Biochemist: Our target is immunity protein 53 from Micrococcales, and the binder is a nanobody. Which surface does it cover?

Structural biologist: A patch built from loops and helix residues, with small contributions from strands. It mixes greasy spots with exposed acidic side chains. All of this comes from a structure prediction model, outcomes included, and no experiment has checked it.

Biochemist: Here are the sequences, each numbered sequentially from its first residue, so these are not standard antibody numbers.

Target: MISADIAAEEGWDWPLSVDSVTYMCGEGNAIIVKADGELYALNGLAKGQGYADLDPIWLDDPEVDGLKVDAGSLTDYVLEQCGY

Starting nanobody: QVQLVESGGGSVQAGGSLRLSCVASGDTPLLSAVGWFRQAPGKEREGVAALITYNGATYYADSVKGRFTVSLDNAKNTVYLQMNSLKPEDTALYYCAASYSLSTGLLNEKRYRYWGQGTQVTVSA

Predicted structure:
């Protein structure tokens, strides 16, 4: 379970429209997040395995139209939690 | 962690061609995107070309479309930038960049966490 509270404590921006997700450590170093019963890809390896686009729960960047909030810190955090 | 090393820069006359190489080492299977950026003296660094590793999709700045081609050789962990029909305004220090995360701004340098040292390209009139 990862939440926006953890992001605040760690000092990075929470990039998702939901306030928490369950992460999954997939085969081949894929990382996935589960929200509201759906499985979303968090990295390219998970995208290559056919997990859903993150877009439905990925926040729009408030400063730049057409961009999403940087998911890099969340990605690094989950990679670390999975030992990848 | 991934290390990126560029090569292939040099001097060429306008209309010429160069191919830049970027060799990646380390946790290369984790890469989701790779890109090329350039910085001319006195200018901000700008995105030139990018490639999504899991589907091969490519993106180009308008100023280089039709002249530059980005490609990836997975077997060699090497990203290439083929630069044709070079112009003096292409003169810049060219950087290779990579990211583990998904990105929606493939030509935005803030979306890349790993960078090479740069290789100089000089195009004379």
């Amino acid at each position: 379970m990862i939440s926006a509270d953890i992001a605040a404590e760690e000092g990075w921006d929470w990039p998702l429209s939901v306030d928490s997700v369950t992460y999954m450590c997939g085969e081949g170093n894929a990382i996935i997040v589960k929200a509201d019963g759906e499985l979303y890809a968090l990295n390219g390896l998970a995208k290559g395995q056919g997990y859903a686009d993150l877009d439905p729960i990925w926040l729009d960047d408030p400063e730049v139209d057409g961009l999403k909030v940087d998911a890099g810190s969340l990605t690094d955090y989950v990679l670390e939690q999975c030992g990848y | 962690q991934v290390q990126l090393v560029e090569s292939g820069g040099g001097s060429v006359q306008a209309g010429g061609s160069l191919r830049l190489s970027c060799v990646a080492s380390g946790d290369t299977p984790l890469l989701s995107a790779v890109g090329w950026f350039r910085q001319a003296p006195g200018k901000e660094r700008e995105g030139v070309a990018a490639l999504i590793t899991y589907n091969g999709a490519t993106y180009y700045a308008d100023s280089v479309k039709g002249r530059f081609t980005v490609s990836l050789d997975n077997a060699k962990n090497t990203v290439y930038l083929q630069m044709n029909s070079l112009k003096p305004e292409d003169t810049a220090l060219y950087y290779c960049a990579a990211s583990y995360s998904l990105s929606t701004g493939l030509l935005n340098e803030k979306r890349y966490r790993y960078w090479g040292q740069g290789t100089q390209v000089t195009v004379s009139a």

Which binder residues hold the starting interface together?

Structural biologist: Mostly CDR3. The binder's Leu102 sits against the target's Leu42, Asn43, Lys47 and Trp58. The binder's Arg111 forms a salt bridge with the target's Asp61, and Arg113 does so with Asp70 and Asp76. Thr104 hydrogen-bonds to the backbone of target Lys68. From CDR1, Leu30 rests on target Asn29 and Ser32 hydrogen-bonds to the backbone of Gly44. From CDR2, Tyr54 covers target Gly44 and Lys47.

Biochemist: Take N108H first. What does the old residue do in CDR3?

Structural biologist: Asn108 only grazes the target's Leu67. The mutant ranks about level with the template, so the change looks neutral and the template stays as it is. His108 does settle against Leu67, but this extra contact probably adds little at the edge of the interface.

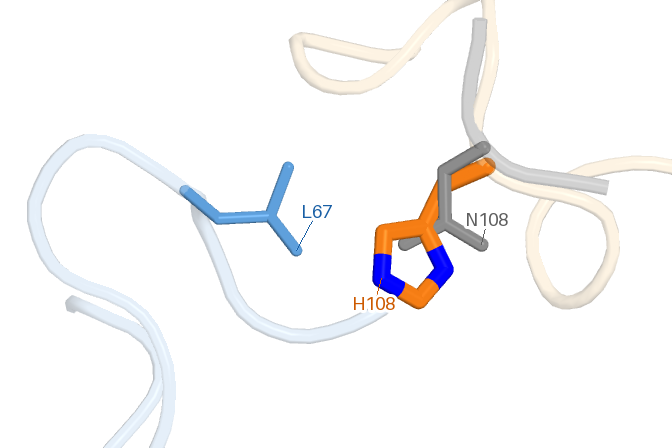
Close-up of N108H beside target Leu67, with the old side chain in gray, the new one in orange and the target in blue. In every panel, a dashed line is a polar contact in that particular model; a bond that most other predictions lack is treated as absent in the text.

Biochemist: Next, three CDR3 changes together: L102K, S103K and R111W. What is at stake?

Structural biologist: Leu102 fills the greasy contact with Leu42 and Trp58, Ser103 lightly meets Trp58, and Arg111 pairs with Asp61 and hydrogen-bonds to the Lys68 backbone. The mutant ranks far lower, and the template is kept. The model finds no trustworthy placement for the new side chains. A likely reason is that a charge replaces a greasy side chain at 102 while a positive charge disappears at 111, though the three effects can't be separated.

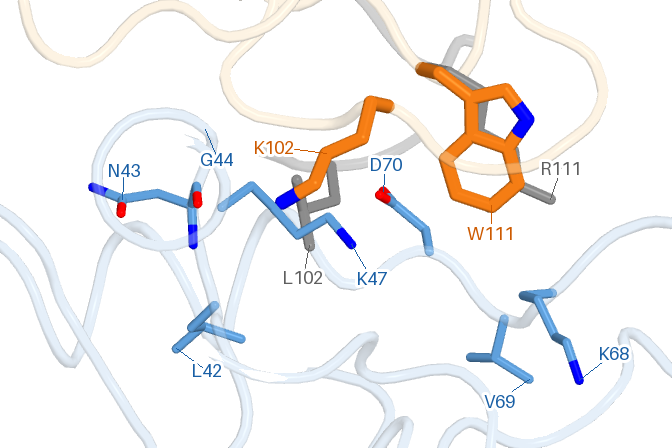
Close-up of L102K and R111W, laid onto the earlier design's pose, with target Leu42, Asn43, Gly44, Lys47, Lys68, Val69 and Asp70.

Biochemist: Now Y100K with N108F, both in CDR3. What do the old residues touch?

Structural biologist: Tyr100 lies against the target's Leu79, and Asn108 just brushes Leu67. This pair is predicted to stabilize the complex by a large margin, and it becomes the new template. Lys100 still lies on Leu79 and Phe108 still only brushes Leu67, so the listed contacts don't explain the gain. A positive charge may suit this acidic surface, but neither change was tested alone.

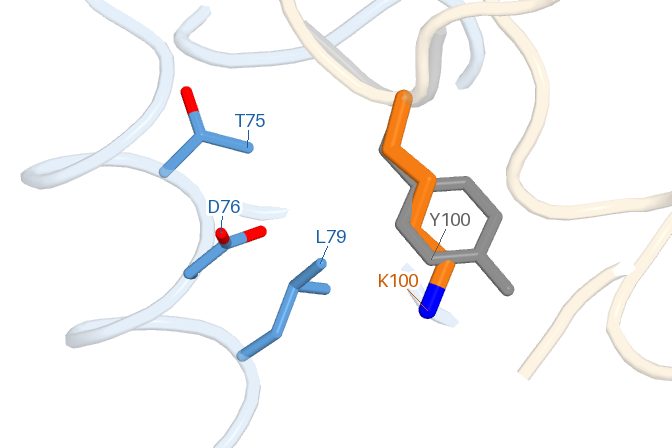
Close-up of Y100K near target Thr75, Asp76 and Leu79.

Biochemist: On that template, consider S99L. Does Ser99 meet the target?

Structural biologist: Not in any steady way. Even so, the mutant ranks better and is carried forward as the template. Leu99 makes no steady target contact either. Elsewhere, Phe108 now reaches target Val64, while Thr104 loses its touch on Leu67. The benefit may be indirect, through the shape of the loop, but the contacts don't settle it.

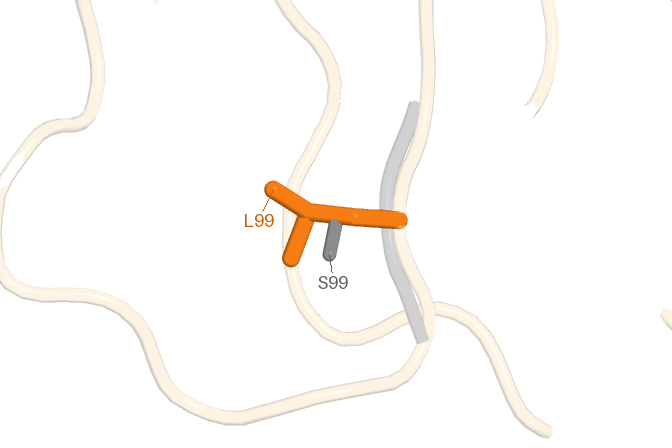
Close-up of S99L in CDR3, where no target residue is close enough to be drawn.

Biochemist: What about S101Y, R111K and R113Q, made together?

Structural biologist: Ser101 sits on the target's Thr75. Arg111 holds Asp61, the Lys68 backbone and Asp70, while Arg113 bridges to Asp70 and Asp76 and covers Gly72. The mutant is predicted to be strongly harmful, so the template doesn't move. None of the three new side chains gets a reliable position. R113Q removes a charge that faced two acids, which may contribute, but the blame can't be divided among the three.

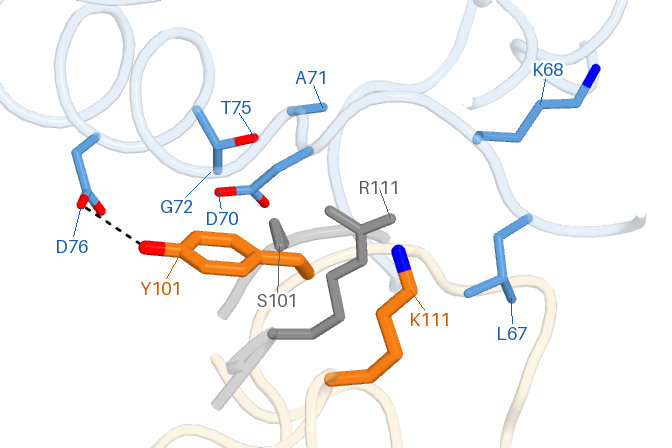
Close-up of S101Y and R111K near target Leu67, Lys68, Asp70, Ala71, Gly72, Thr75 and Asp76.

Biochemist: Then K100Y with L102G. The first puts the original tyrosine back.

Structural biologist: Yes, where Lys100 now lies on target Leu79. Leu102 still fills its contact with Leu42, Asn43, Lys47 and Trp58. Together the changes are predicted to make binding far weaker, and the template stands. The model is unsure where either new residue goes. Glycine has no side chain to cover that greasy surface, which is a plausible cause, although K100Y may share in the loss.

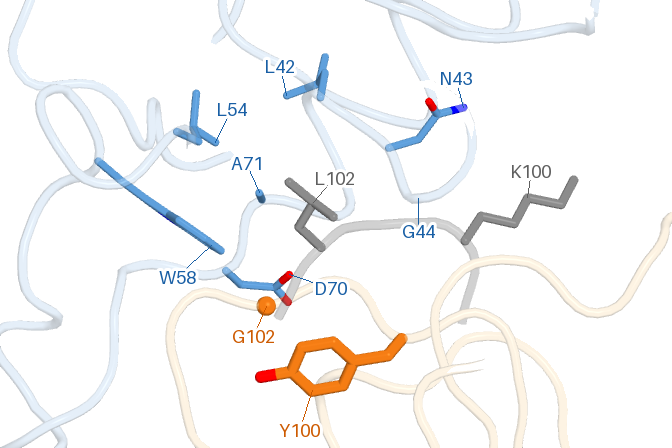
Close-up of L102G and K100Y, laid onto the earlier design's pose, with target Leu42, Asn43, Gly44, Leu54, Trp58, Asp70 and Ala71.

Biochemist: Now one change in each CDR: L31I, T53P and S101N. Which of the old residues matter at the interface?

Structural biologist: Only Ser101, which sits on target Thr75. Leu31 and Thr53 have no steady contact. This mutant ranks higher than the template and replaces it. Asn101 now reaches Ala71 and Gly72 as well as Thr75, and Tyr54 extends to Gly48. Ile31 and Pro53 still touch nothing steadily. The larger polar side chain at 101 is the most visible difference, but the trio was tested only as a set.

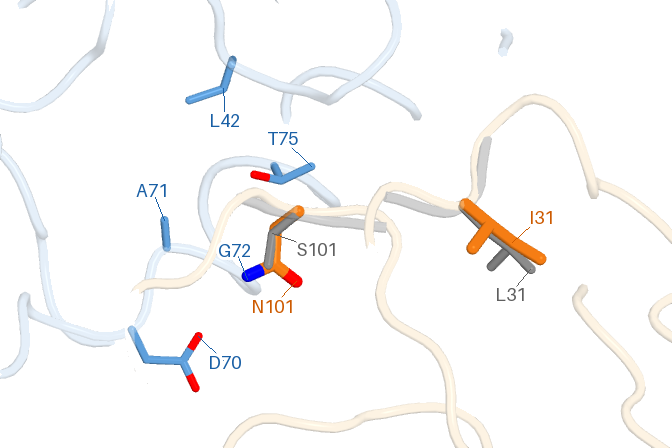
Close-up of S101N and L31I near target Leu42, Asp70, Ala71, Gly72 and Thr75.

Biochemist: So Asn101 now touches Ala71, Gly72 and Thr75. What does N101D do?

Structural biologist: It is predicted to destabilize the complex severely, and the template is retained. Asp101 has no dependable pose. Aspartate is nearly the same size as asparagine, so charge is the likelier problem: the target's Asp70 is close by, and two negative groups would repel.

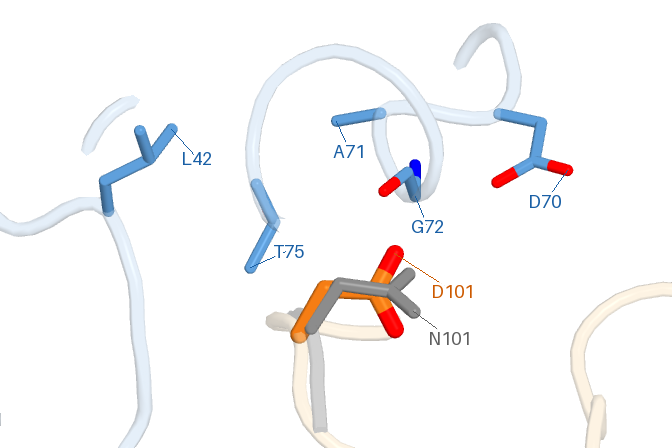
Close-up of N101D near target Leu42, Asp70, Ala71, Gly72 and Thr75.

Biochemist: Next come L102W, G105A and R113T, all in CDR3.

Structural biologist: Leu102 still covers Leu42, Asn43, Lys47 and Trp58, and Gly105 skims Leu67. In this template, Arg113 pairs with Asp70 and lies over Gly72. The mutant ranks far worse, and nothing is carried forward. The new side chains can't be placed with confidence. Tryptophan may be too bulky for the space leucine fills, and R113T gives up a charge opposite an acid, but the set doesn't show which matters more.

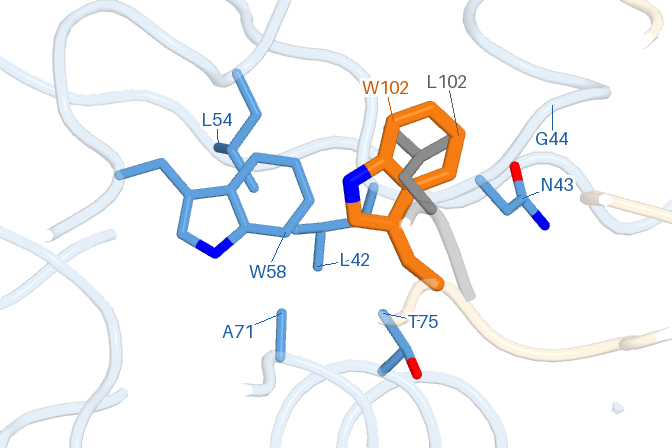
Close-up of L102W near target Leu42, Asn43, Gly44, Leu54, Trp58, Ala71 and Thr75.

Biochemist: Let's move to CDR1, with L30S and S32L.

Structural biologist: Here Leu30 rests on target Asn29, and the Ser32 side chain hydrogen-bonds to the backbone of Gly44. Swapping in these two residues is predicted to weaken binding greatly, so the template remains. Neither new residue has a well-defined position. Leucine can't make the hydrogen bond that serine made, which fits the result, though L30S could be equally to blame.

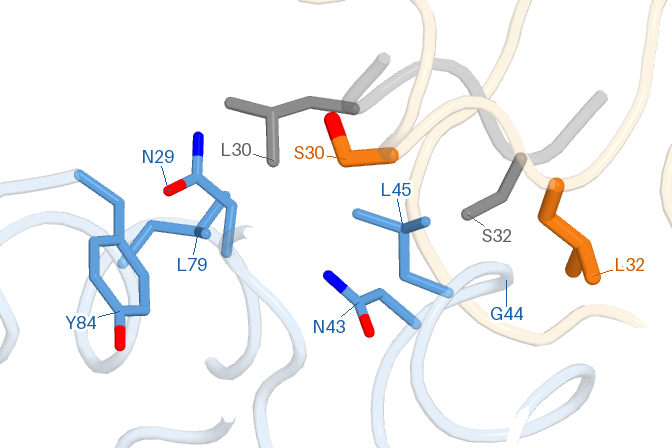
Close-up of L30S and S32L near target Asn29, Asn43, Gly44, Leu45, Leu79 and Tyr84.

Biochemist: Back to CDR3 for N101G and R113G together.

Structural biologist: That removes the side chain over Ala71, Gly72 and Thr75, and also the one pairing with Asp70. The double mutant ranks much lower, and the template is unchanged. The model gives neither glycine a firm location. Losing both a contact and a salt bridge is a reasonable explanation, but this pair can't say how much each contributes.

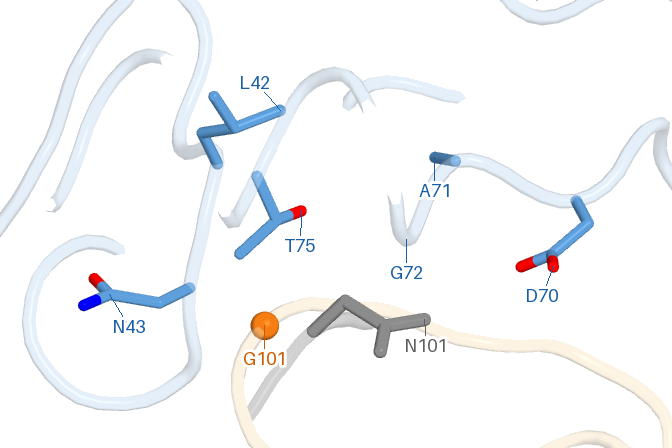
Close-up of N101G near target Leu42, Asn43, Asp70, Ala71, Gly72 and Thr75.

Biochemist: How about Y54W in CDR2 with R113Y in CDR3?

Structural biologist: Tyr54 covers Gly44, Lys47 and Gly48, and Arg113 has its salt bridge to Asp70 and its contact with Gly72. The pair is predicted to be very harmful, so the template holds. This time the new residues are placed: Trp54 keeps all three neighbors, and Tyr113 keeps Gly72. What goes missing is the salt bridge, along with the contact between Phe108 and Val64. That points toward Arg113, but Y54W isn't cleared, because it was never tried alone.

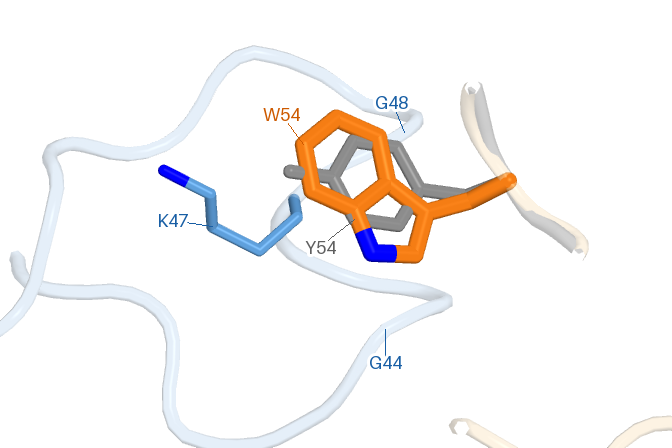
Close-up of Y54W near target Gly44, Lys47 and Gly48.

Biochemist: Then test N101G by itself, with Arg113 left intact.

Structural biologist: Asn101 again starts out against Ala71, Gly72 and Thr75. Even alone, the change ranks far below the template, which stays. Gly101 only skims Leu42, Asn43 and Thr75. Leu102 picks up Leu54 and Thr104 picks up Leu67, yet these don't make up the difference. The lost side chain is the probable cause.

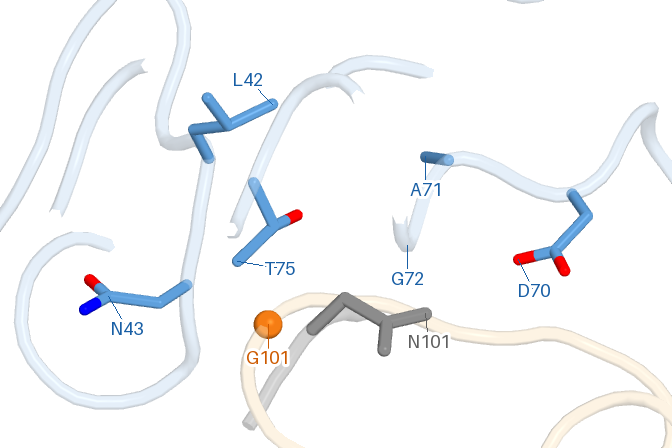
Close-up of N101G as a single change, near target Leu42, Asn43, Asp70, Ala71, Gly72 and Thr75.

Biochemist: L102F keeps position 102 greasy. What does the leucine have to lose?

Structural biologist: Its contacts with Leu42, Asn43, Lys47 and Trp58. The mutant is predicted to bind much more weakly, and the template is kept. Phe102 actually touches more of the target, adding Ala41 and Gly44, while Tyr54 lets go of Gly48. So contact alone doesn't predict rank here. The larger, flat ring may fit less well than leucine.

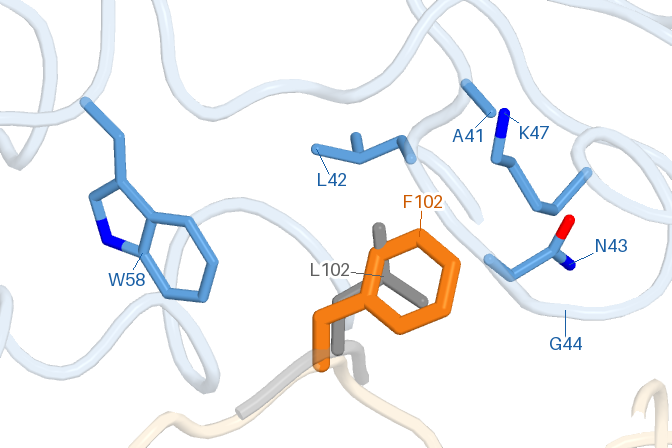
Close-up of L102F near target Ala41, Leu42, Asn43, Gly44, Lys47 and Trp58.

Biochemist: L30I is subtler still: same size, same greasiness, and Leu30 touches only Asn29.

Structural biologist: Yet it is predicted to be harmful, and by a large margin, so the template survives. Ile30 still rests on Asn29, and the contacts offer no explanation. The two side chains differ only in where they branch, so shape may matter here, but that is a tentative reading.

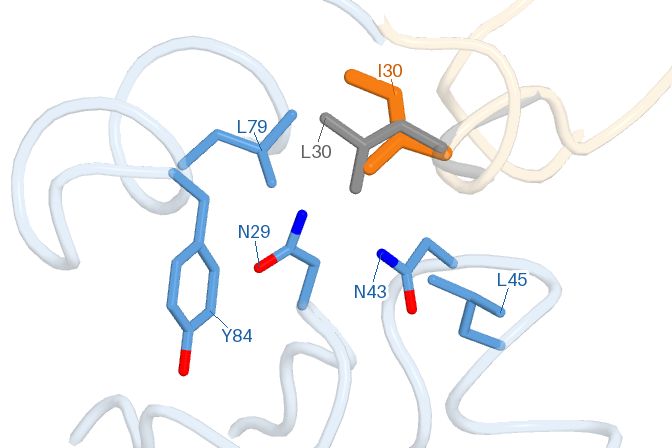
Close-up of L30I near target Asn29, Asn43, Leu45, Leu79 and Tyr84.

Biochemist: One more at 101: N101Y, replacing the residue that touches Ala71, Gly72 and Thr75.

Structural biologist: It ranks far worse, and the template doesn't change. Tyr101 has no pose the model trusts. A large aromatic ring is probably too big for a spot where asparagine fits.

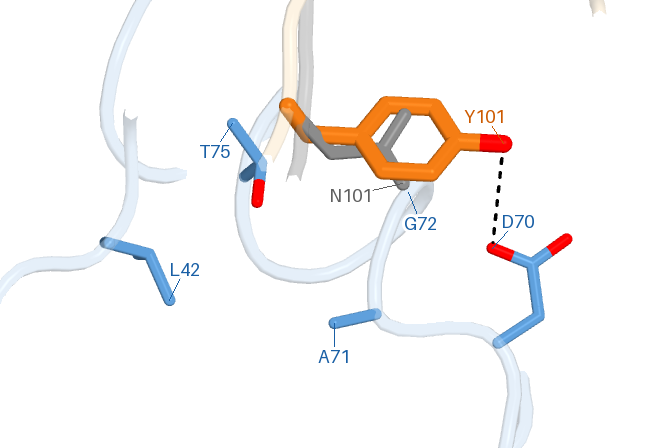
Close-up of N101Y near target Leu42, Asp70, Ala71, Gly72 and Thr75.

Biochemist: And Y54N, S103T and R111L together?

Structural biologist: Tyr54 covers Gly44, Lys47 and Gly48, and Ser103 lightly meets Trp58. Arg111 pairs with Asp61, hydrogen-bonds to the Lys68 backbone and lies along Leu67 and Asp70. The mutant is predicted to destabilize the complex badly, and the template stays put. No new side chain is placed convincingly. Leucine can't pair with Asp61, which probably hurts, but the other two changes may add to the damage.

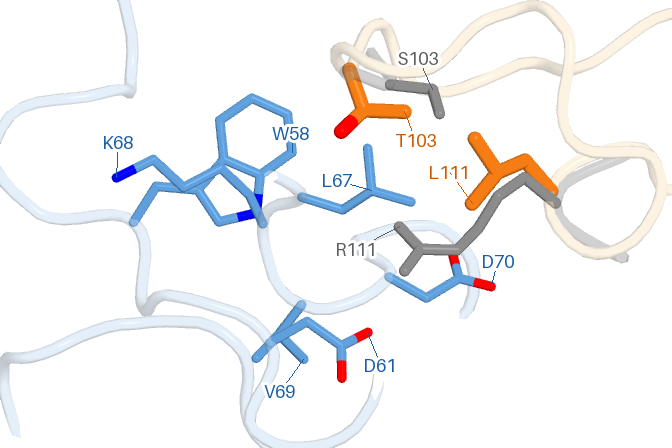
Close-up of R111L and S103T, laid onto the earlier design's pose, with target Trp58, Asp61, Leu67, Lys68, Val69 and Asp70.

Biochemist: Which design is the overall best, then?

Structural biologist: The template that came out of L31I, T53P and S101N. It also carries Y100K, N108F and S99L, and it ranks far higher than the starting nanobody, with a confidently predicted interface.

Final nanobody: QVQLVESGGGSVQAGGSLRLSCVASGDTPLISAVGWFRQAPGKEREGVAALIPYNGATYYADSVKGRFTVSLDNAKNTVYLQMNSLKPEDTALYYCAALKNLSTGLLFEKRYRYWGQGTQVTVSA

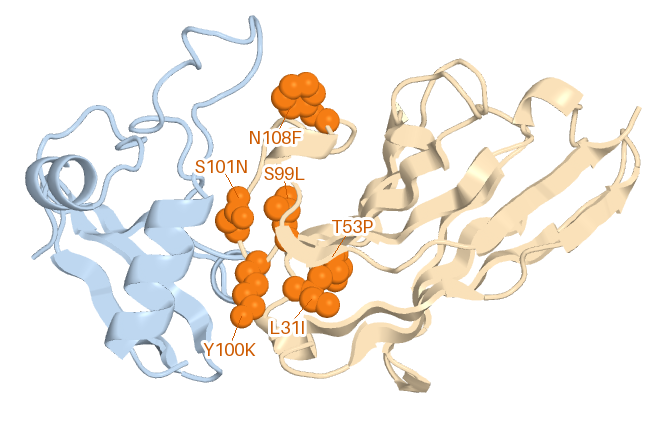
The whole final complex, with the target in pale blue, the binder in pale orange and the side chains that differ from the start as orange spheres.

Biochemist: So what does this target want from a binder?

Structural biologist: The predictions favor a CDR3 that combines one well-fitted greasy residue with positive charge. At 102 they favor leucine. Phenylalanine alone ranks far worse, and lysine, glycine and tryptophan all appear in mutants that fail badly in the ranking. At 101 they favor asparagine: glycine, aspartate and tyrosine each rank far lower on their own, so avoid losing the side chain, adding negative charge or adding bulk.

Biochemist: And the arginines?

Structural biologist: Keep Arg111 facing Asp61 and Arg113 facing Asp70. Every mutant that replaces either one ranks far worse, but always alongside other changes, so that advice is well supported rather than proven. Lys100 and Phe108 arrived together in a large improvement, and their separate shares are unknown.

Biochemist: What about the other two loops?

Structural biologist: In CDR1, keep Leu30, since even isoleucine is predicted to be harmful. Ser32, with its hydrogen bond to the Gly44 backbone, is worth keeping too, though it was changed only together with Leu30. In CDR2, Tyr54 covers Gly44, Lys47 and Gly48, and both mutants that alter it rank far lower, again in company. The broader lesson is that more contact isn't automatically better: Phe102 touches more of the target than Leu102 and still ranks far below it.